The target was the anti-sigma factor antagonist from Micromonospora.

Target sequence: MTQGSSSSPVGGRRSEAGELTIEAVRRGSWVRLRLRGEVDVATAGLVYDEVLAALRSVTVRHVELDLAGLTFIDSAGMRTLVACHRAVHVRGGTLTVISIPPSVRRQLFAAGLLGLLAGTSDVATLPDPAASQTDSPGACAAAEVSRAR

Starting binder, the first template: SEEAKQAELAALATWISNLRVMIDLLGDEVEIEEAEGNNPALLEQYKAAYEESKRLKKGHTARYKAVANA

This is the structural model for those sequences.
């Protein structure tokens, strides 16, 4: 329906279709697409379109689908997530889904897709190196090498 | 109870239907990657998802038959 941006944070934009909104934020070689609402036959095309839009930049290597605001997904939505995964990976990038609500996680697991889309990197065992014990002065040695991470 | 039985059959039917769609999709992706030969890690990911979806569908189908025949 509408694809205008009403108000953008730095480097971000918002797109809408039906009961779905997507906020895209790019940071270097990463793009995060925050999905809010429902992904189904009527809205799944917006997800695919936003992933393809991210891939127009040859420097984008990583696409994250942040599902924290997702309230519903059906088989059409899941099919579209697989299509998005392929589109990113055949171009040498990676796509992962993150922040998966419990009901959506159960649906992905029940469809056999959780390992494909979330991989082992979505496991909550990843440490938070910056947030939980920065009692020392910052990162140990400031690397003189690239800081593009 | 008959209400619980009908609810379980309906849920199983929905899961089986969704899995049929995923198996067909993933099977096509596996065939494409086998023919192209460019992404062996991607092929293995789609094969694993394809096999997992088949395993789940087989289990739900057996459960459906068991519940329907009880």
């Amino acid at each position: 329906m509408t694809q205008g941006s009403s108000s953008s944070p730095v480097g971000g934009r918002r797109s809408e279709a039906g009961e779905l909104t997507i906020e895209a934020v790019r940071r270097g070689s990463w793009v995060r697409l925050r999905l809010r609402g429902e992904v189904d036959v009527a809205t799944a095309g917006l997800v695919y379109d936003e992933v393809l839009a991210a891939l127009r930049s040859v420097t984008v290597r990583h696409v994250e689908l942040d599902l924290a605001g997702l309230t519903f997904i059906d088989s059409a939505g899941m099919r579209t997530l697989v299509a998005c995964h392929r589109a990113v990976h055949v171009r040498g990038g990676t796509l992962t889904v993150i922040s998966i609500p419990p009901s959506v996680r159960r649906q992905l697991f029940a469809a056999g897709l959780l390992g494909l889309l979330a991989g082992t990197s979505d496991v909550a065992t990843l440490p938070d190196p910056a947030a939980s014990q920065t009692d020392s002065p910052g990162a140990c040695a400031a690397a003189e090498v690239s800081r593009a991470r | 109870s008959e209400e619980a039985k009908q609810a379980e059959l309906a849920a199983l039917a929905t899961w089986i239907s969704n899995l049929r769609v995923m198996i067909d999709l993933l099977g096509d992706e596996v065939e494409i990657e086998e023919a192209e030969g460019n992404n062996p890690a991607l092929l293995e990911q789609y094969k694993a998802a394809y096999e997992e979806s088949k395993r789940l569908k087989k289990g739900h189908t057996a459960r459906y038959k068991a519940v329907a025949n009880a």

All structures and outcomes were computed rather than measured, with each effect judged by comparing the predicted interface of a variant with that of the template, the best design so far.

## Variant 1: p.Glu29Leu + p.Gln45Met

In the starting binder, Glu29 on helix 1 formed a salt bridge with target Arg86, and Gln45 on helix 2 hydrogen-bonded to target His85. With both mutated, predicted binding was much stronger, and this variant became the template.

Leu29 lay against target Arg86 and Met45 against target Leu116, while binder Leu26 and Tyr46 lost contact with target Leu113 and His85, respectively. Nonpolar packing probably repaid more than the polar bonds it replaced, although neither mutation could be credited alone.

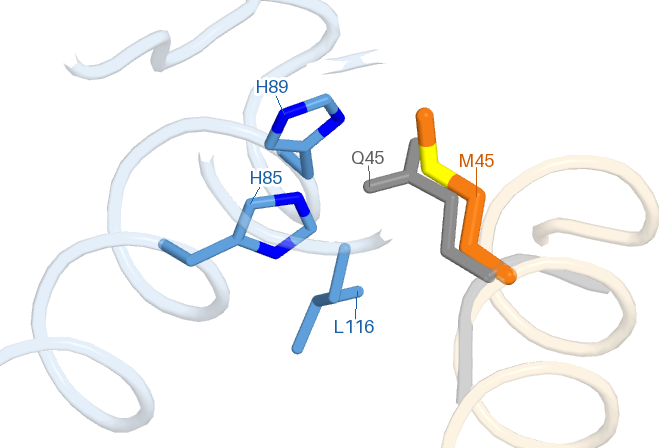
The p.Gln45Met site near target His85, His89 and Leu116, with the old binder laid onto the new pose, the old side chain gray, the new one orange and target residues blue. Each close-up shows one of several predicted models, with close polar atoms joined by dashes; only those that persist from model to model count as bonds in the text.

## Variant 2: p.Glu33Thr

Binder Glu33, one turn beyond position 29, also formed a salt bridge with target Arg86. The calculation strongly favored threonine, and the mutation was carried forward.

The binder shifted, Thr33 hydrogen-bonded to target Arg86, and binder Glu36 took over the salt bridge. The shorter side chain may have allowed a better fit around the arginine without sacrificing charge pairing.

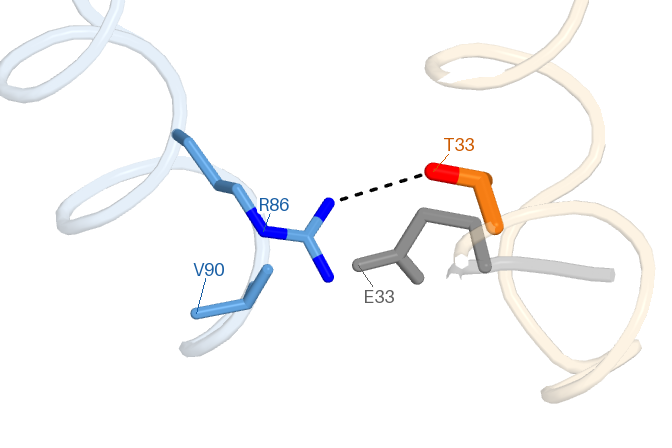
The p.Glu33Thr mutation beside target Arg86 and Val90.

## Variant 3: p.Leu12Asn

Leu12, early in binder helix 1, had no consistent contact with the target. Asparagine left computed binding essentially unchanged, and the template was kept.

Asn12 found no partner either, which probably explained the indifference. A shift in pose brought binder Trp15 against target Ala111 without evident benefit.

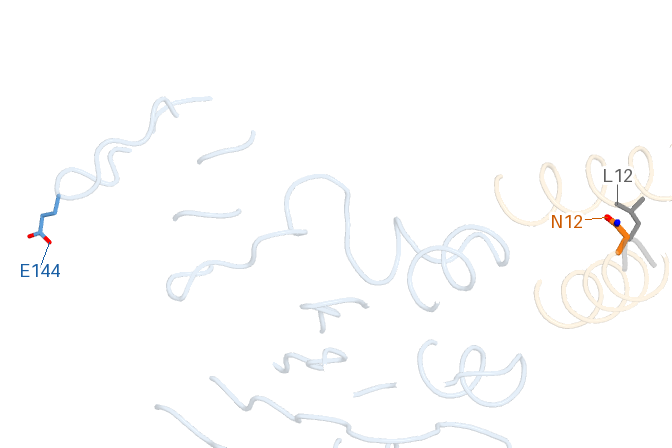
The p.Leu12Asn mutation, shown with target Glu144.

## Variant 4: p.Leu19Thr

Leu19 on binder helix 1 rested on target Ala111. With threonine there, the modelled interface improved greatly, giving a new template.

Thr19 still touched target Ala111, but the binder settled differently: its Trp15 met target Arg106, its Ala49 met target Leu116, and its His60 hydrogen-bonded to the backbone of target Ala110. Removing bulk apparently let both helices sit better, so the benefit may have arisen largely away from the mutated residue.

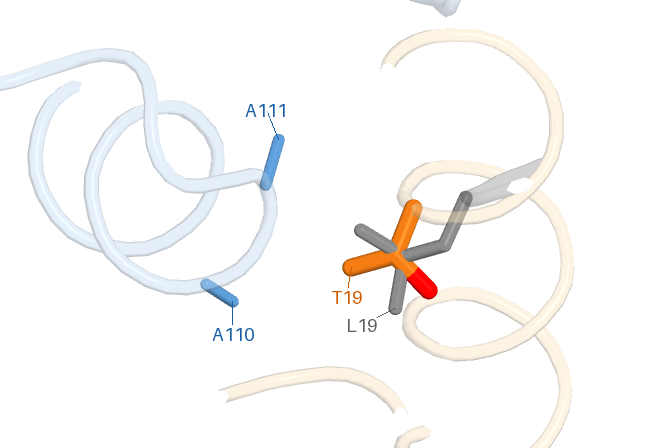
The p.Leu19Thr mutation opposite target Ala110 and Ala111.

## Variant 5: p.Leu42Tyr

Leu42, near the start of binder helix 2, leaned against target His89. Tyrosine was predicted to weaken binding and was not adopted.

Tyr42 kept that contact. Binder Tyr46 traded its hydrogen bond to target Arg86 for contacts with target His85, and binder Trp15 gained a hydrogen bond to target Gln107. The large ring may have disturbed the arrangement around the arginine.

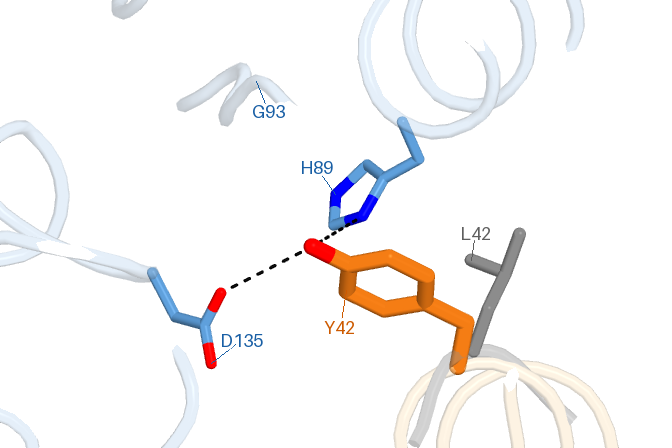
The p.Leu42Tyr mutation with target His89, Gly93 and Asp135, the old binder superimposed on the new pose.

## Variant 6: p.Leu56Ile + p.Arg63Ile

On binder helix 2, Leu56 covered target Phe109 and Ala110, while Arg63 only grazed target Gly138. Computed binding went down with the two isoleucines, so the template stood.

Ile56 retained both partners, and Ile63 had none. Binder His60 lost its hydrogen bond to the backbone of target Ala110, although binder Thr19 gained one and binder Leu26 reached target Leu113. Branching close to the backbone at position 56 may have displaced the histidine one turn away, but the two mutations were not tested separately.

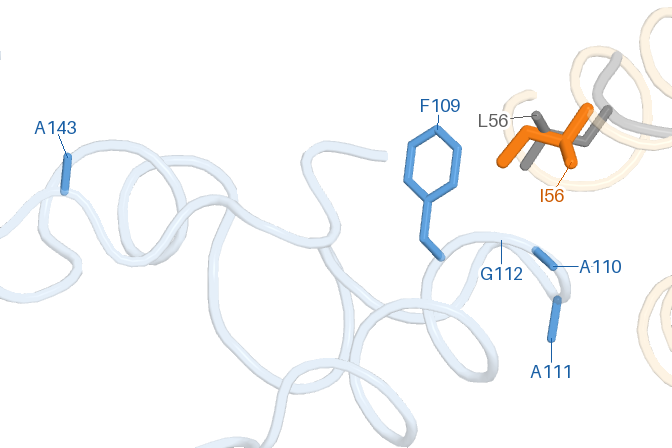
The p.Leu56Ile mutation near target Phe109, Ala110, Ala111 and Gly112.

## Variant 7: p.Tyr46Thr + p.Leu56Ser

Binder Tyr46 lay along target Arg86 and hydrogen-bonded to it, and binder Leu56 contacted target Phe109 and Ala110. This pair of helix 2 mutations was heavily disfavored by the calculation and was discarded.

Thr46 fell short of the target, and Ser56 exchanged nonpolar packing for a hydrogen bond to the backbone of target Ala110. In the shifted pose, binder His60 lost its own bond there, while binder Asn18 met target Met78. Stripping two large side chains from the interface was the likely cost, in unknown shares.

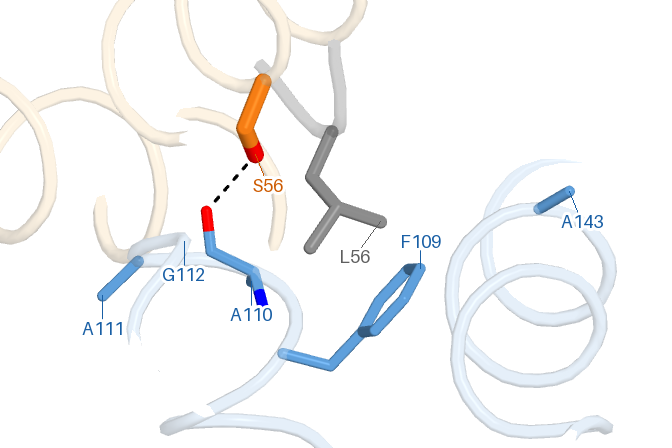
The p.Leu56Ser mutation near target Phe109, Ala110, Ala111 and Gly112.

## Variant 8: p.Asn39Ser + p.Met45His

Asn39, in the binder's connecting loop, brushed target His89 and Val90, and binder Met45 lay against target His89 in this template. Predicted binding was far weaker with both mutations, and neither was kept.

Ser39 made no lasting contact, and His45 faced target Leu116. Binder Ala49 lost touch with that leucine, and binder Tyr46 lost its hydrogen bond to target Arg86. A rigid, polar ring may have fitted less well than flexible methionine, though the loop mutation could also have contributed.

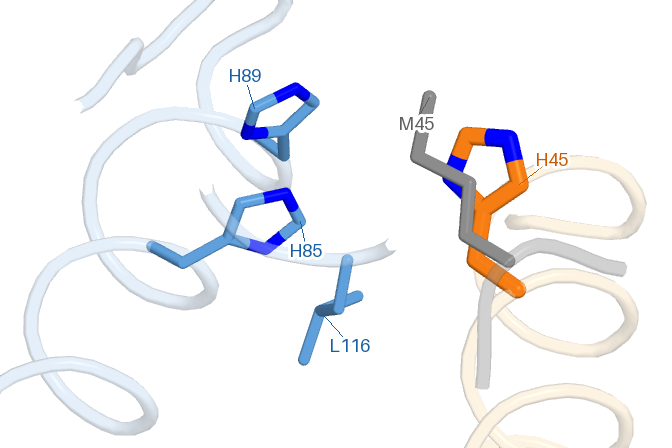
The p.Met45His mutation among target His85, His89 and Leu116.

## Variant 9: p.Trp15Asn

Trp15 on binder helix 1 lay across target Arg106 and Ala110. The calculation showed no real preference between tryptophan and asparagine, leaving the template in place.

Asn15 only skimmed target Ala110. Despite its size, the indole ring apparently contributed little, a reminder that a visible contact need not be an important one.

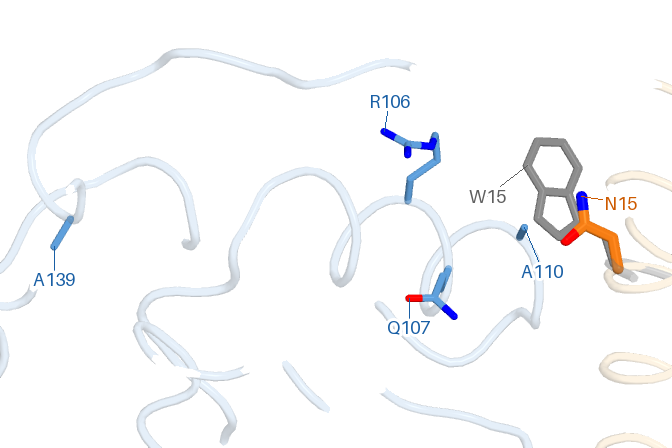
The p.Trp15Asn mutation with target Arg106, Gln107 and Ala110.

## Variant 10: p.Leu25Gln

Leu25 on binder helix 1 sat against target Arg79 and Val82. Computed binding held steady with glutamine, and the template was retained.

Gln25 preserved both contacts and added a hydrogen bond to the backbone of target Arg79. Binder Trp15 and Asn18 engaged target Gln107 and Met78, respectively, while binder Tyr46 lost its hydrogen bond to target Arg86. Glutamine's methylene groups probably stood in for leucine, with the other changes roughly cancelling.

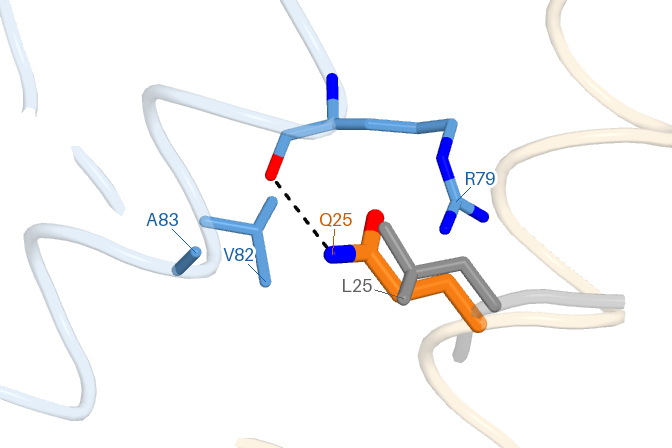
The p.Leu25Gln mutation beside target Arg79, Val82 and Ala83.

## Variant 11: p.Arg63Asn

Arg63, late in binder helix 2, made only glancing contact with target Gly138. Asparagine was predicted to leave binding much as it was, and was not taken forward.

Asn63 had no regular partner, suggesting that the touch on this target loop was dispensable.

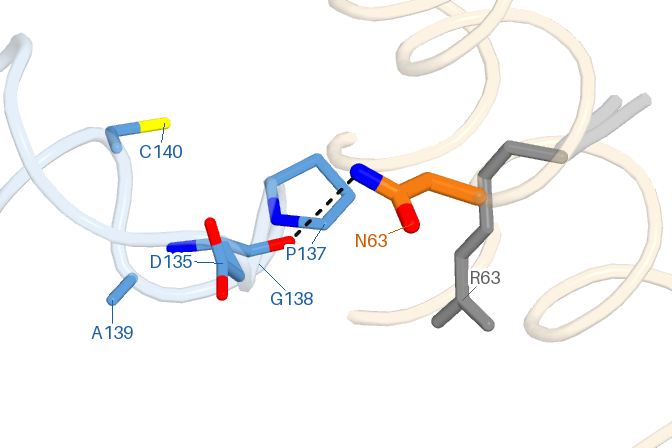
The p.Arg63Asn mutation near target Pro137, Gly138, Ala139 and Cys140.

## Variant 12: p.Ala49Ile

Ala49 on binder helix 2 presented its methyl group to target Leu116. The modelled interface deteriorated sharply with isoleucine, so the template kept alanine.

Ile49 still reached target Leu116, but the binder moved, separating its Glu52 from target Gly112 and its Leu56 from target Ala110. The bulkier side chain probably acted as a wedge where the helix needed to approach closely.

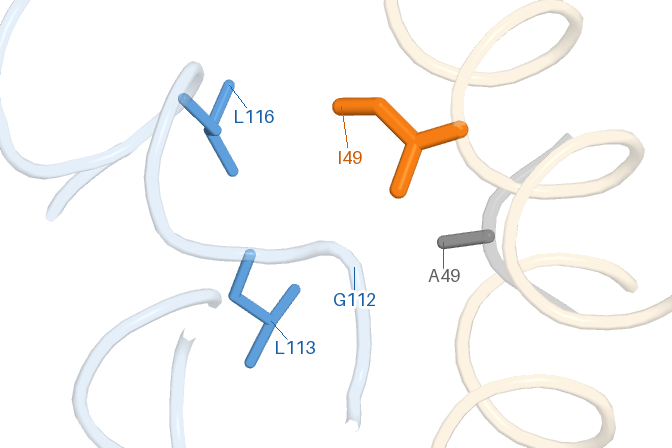
The p.Ala49Ile mutation facing target Gly112, Leu113 and Leu116.

## Variant 13: p.Asn18Leu

Asn18 on binder helix 1 lightly touched target Ser75, Met78, Gln107 and Ala111. Predicted binding was about the same with leucine, and the template did not change.

Leu18 settled onto target Ser75 and Met78, and binder Trp15 hydrogen-bonded to target Gln107. The contacts did not explain why these additions brought no gain.

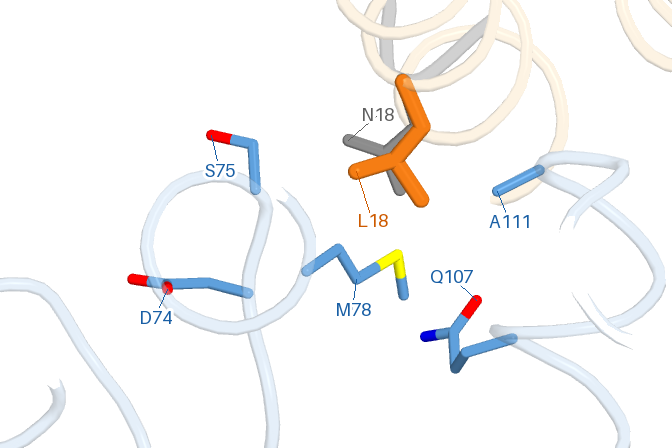
The p.Asn18Leu mutation with target Ser75, Met78, Gln107 and Ala111.

## Variant 14: p.Arg63Ser

Binder Arg63, at the fringe of target Gly138, was here replaced by serine. The calculation neither favored nor disfavored the mutation, and the template stayed.

Like asparagine, Ser63 did not engage the target, again implying that this position carried little of the interface.

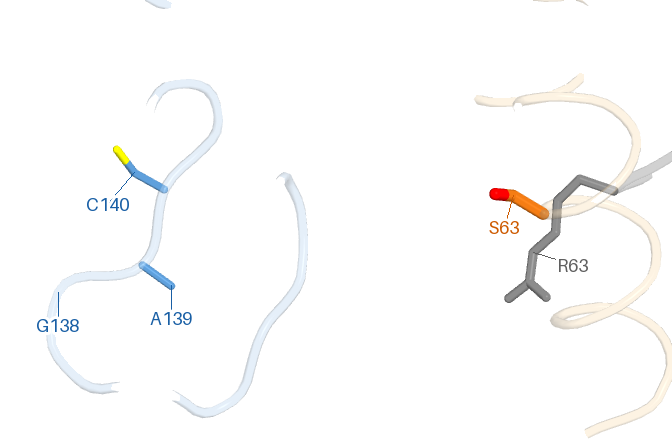
The p.Arg63Ser mutation near target Gly138, Ala139 and Cys140.

## Variant 15: p.His60Val

His60 on binder helix 2 rested against target Ala110 and hydrogen-bonded to its backbone. Computed binding went down steeply with valine, which was rejected.

Val60 lost hold of the target, the pose changed, and binder Thr19 and Ala49 parted from target Ala111 and Leu116, respectively. Valine's short side chain cannot form hydrogen bonds, so the mutation probably removed an anchor that positioned both helices.

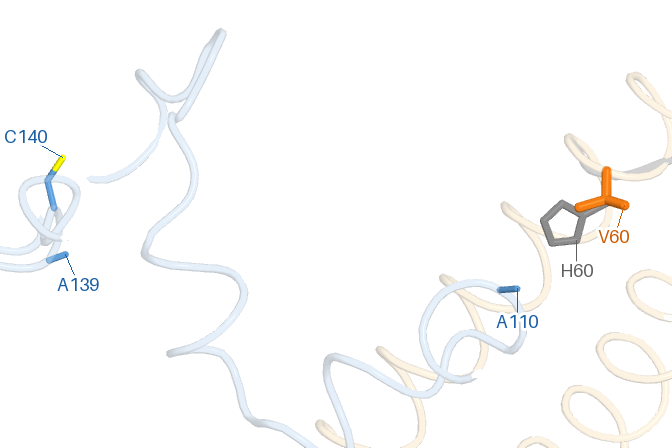
The p.His60Val mutation with target Ala110, Ala139 and Cys140.

## Variant 16: p.Glu8Asp

Glu8, near the start of binder helix 1, had no persistent target contact. Shortening it to aspartate made no appreciable difference to predicted binding, and the template was kept.

Asp8 touched target Gly138 and hydrogen-bonded to its backbone, while binder Trp15 bonded to target Gln107. Such peripheral bonds may have offered little over bonds to water.

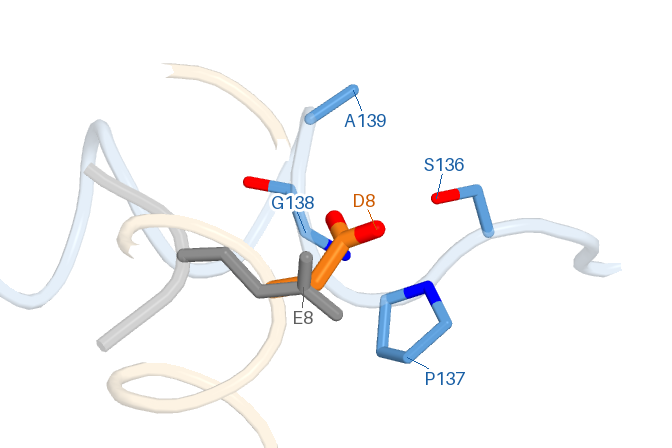
The p.Glu8Asp mutation beside target Ser136, Pro137, Gly138 and Ala139.

## The resulting design

The best design overall was variant 4, carrying p.Leu19Thr + p.Glu29Leu + p.Glu33Thr + p.Gln45Met. Its interface was modelled with confidence, and its predicted binding was far stronger than that of the starting binder.

Final sequence: SEEAKQAELAALATWISNTRVMIDLLGDLVEITEAEGNNPALLEMYKAAYEESKRLKKGHTARYKAVANA

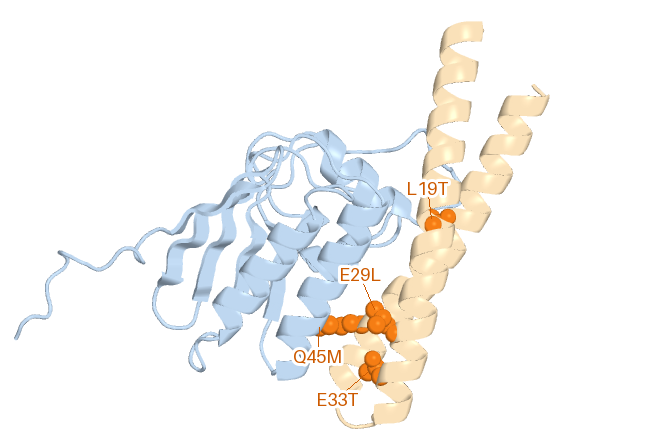
The whole final complex, with the target pale blue, the binder pale orange and side chains that differ from the start as orange spheres.

The predictions favored a binder that held two regions of the target. At the helix bearing target Arg86 and His89, the preferred binder surrounded the arginine with nonpolar Leu29, short polar Thr33, acidic Glu36 and aromatic Tyr46, and set Leu42 and Met45 against the histidine. The evidence for positions 29, 45 and 46 came only from paired mutations. Binder Met22, never varied, linked this helix to target Leu113.

Along target Phe109 to Leu116, the predictions favored close approach: threonine rather than leucine at binder position 19, a small alanine at 49, and a histidine at 60 able to bond to the target backbone. Leucine appeared preferable at 56, again on paired evidence.

Binder positions 8, 12, 15, 18, 25 and 63 tolerated the replacements tried, without gain. The changes to avoid, by the calculation, were added bulk at 42 or 49, loss of the hydrogen-bonding side chain at 60, and the paired mutations that gave up Met45, Tyr46 or Leu56.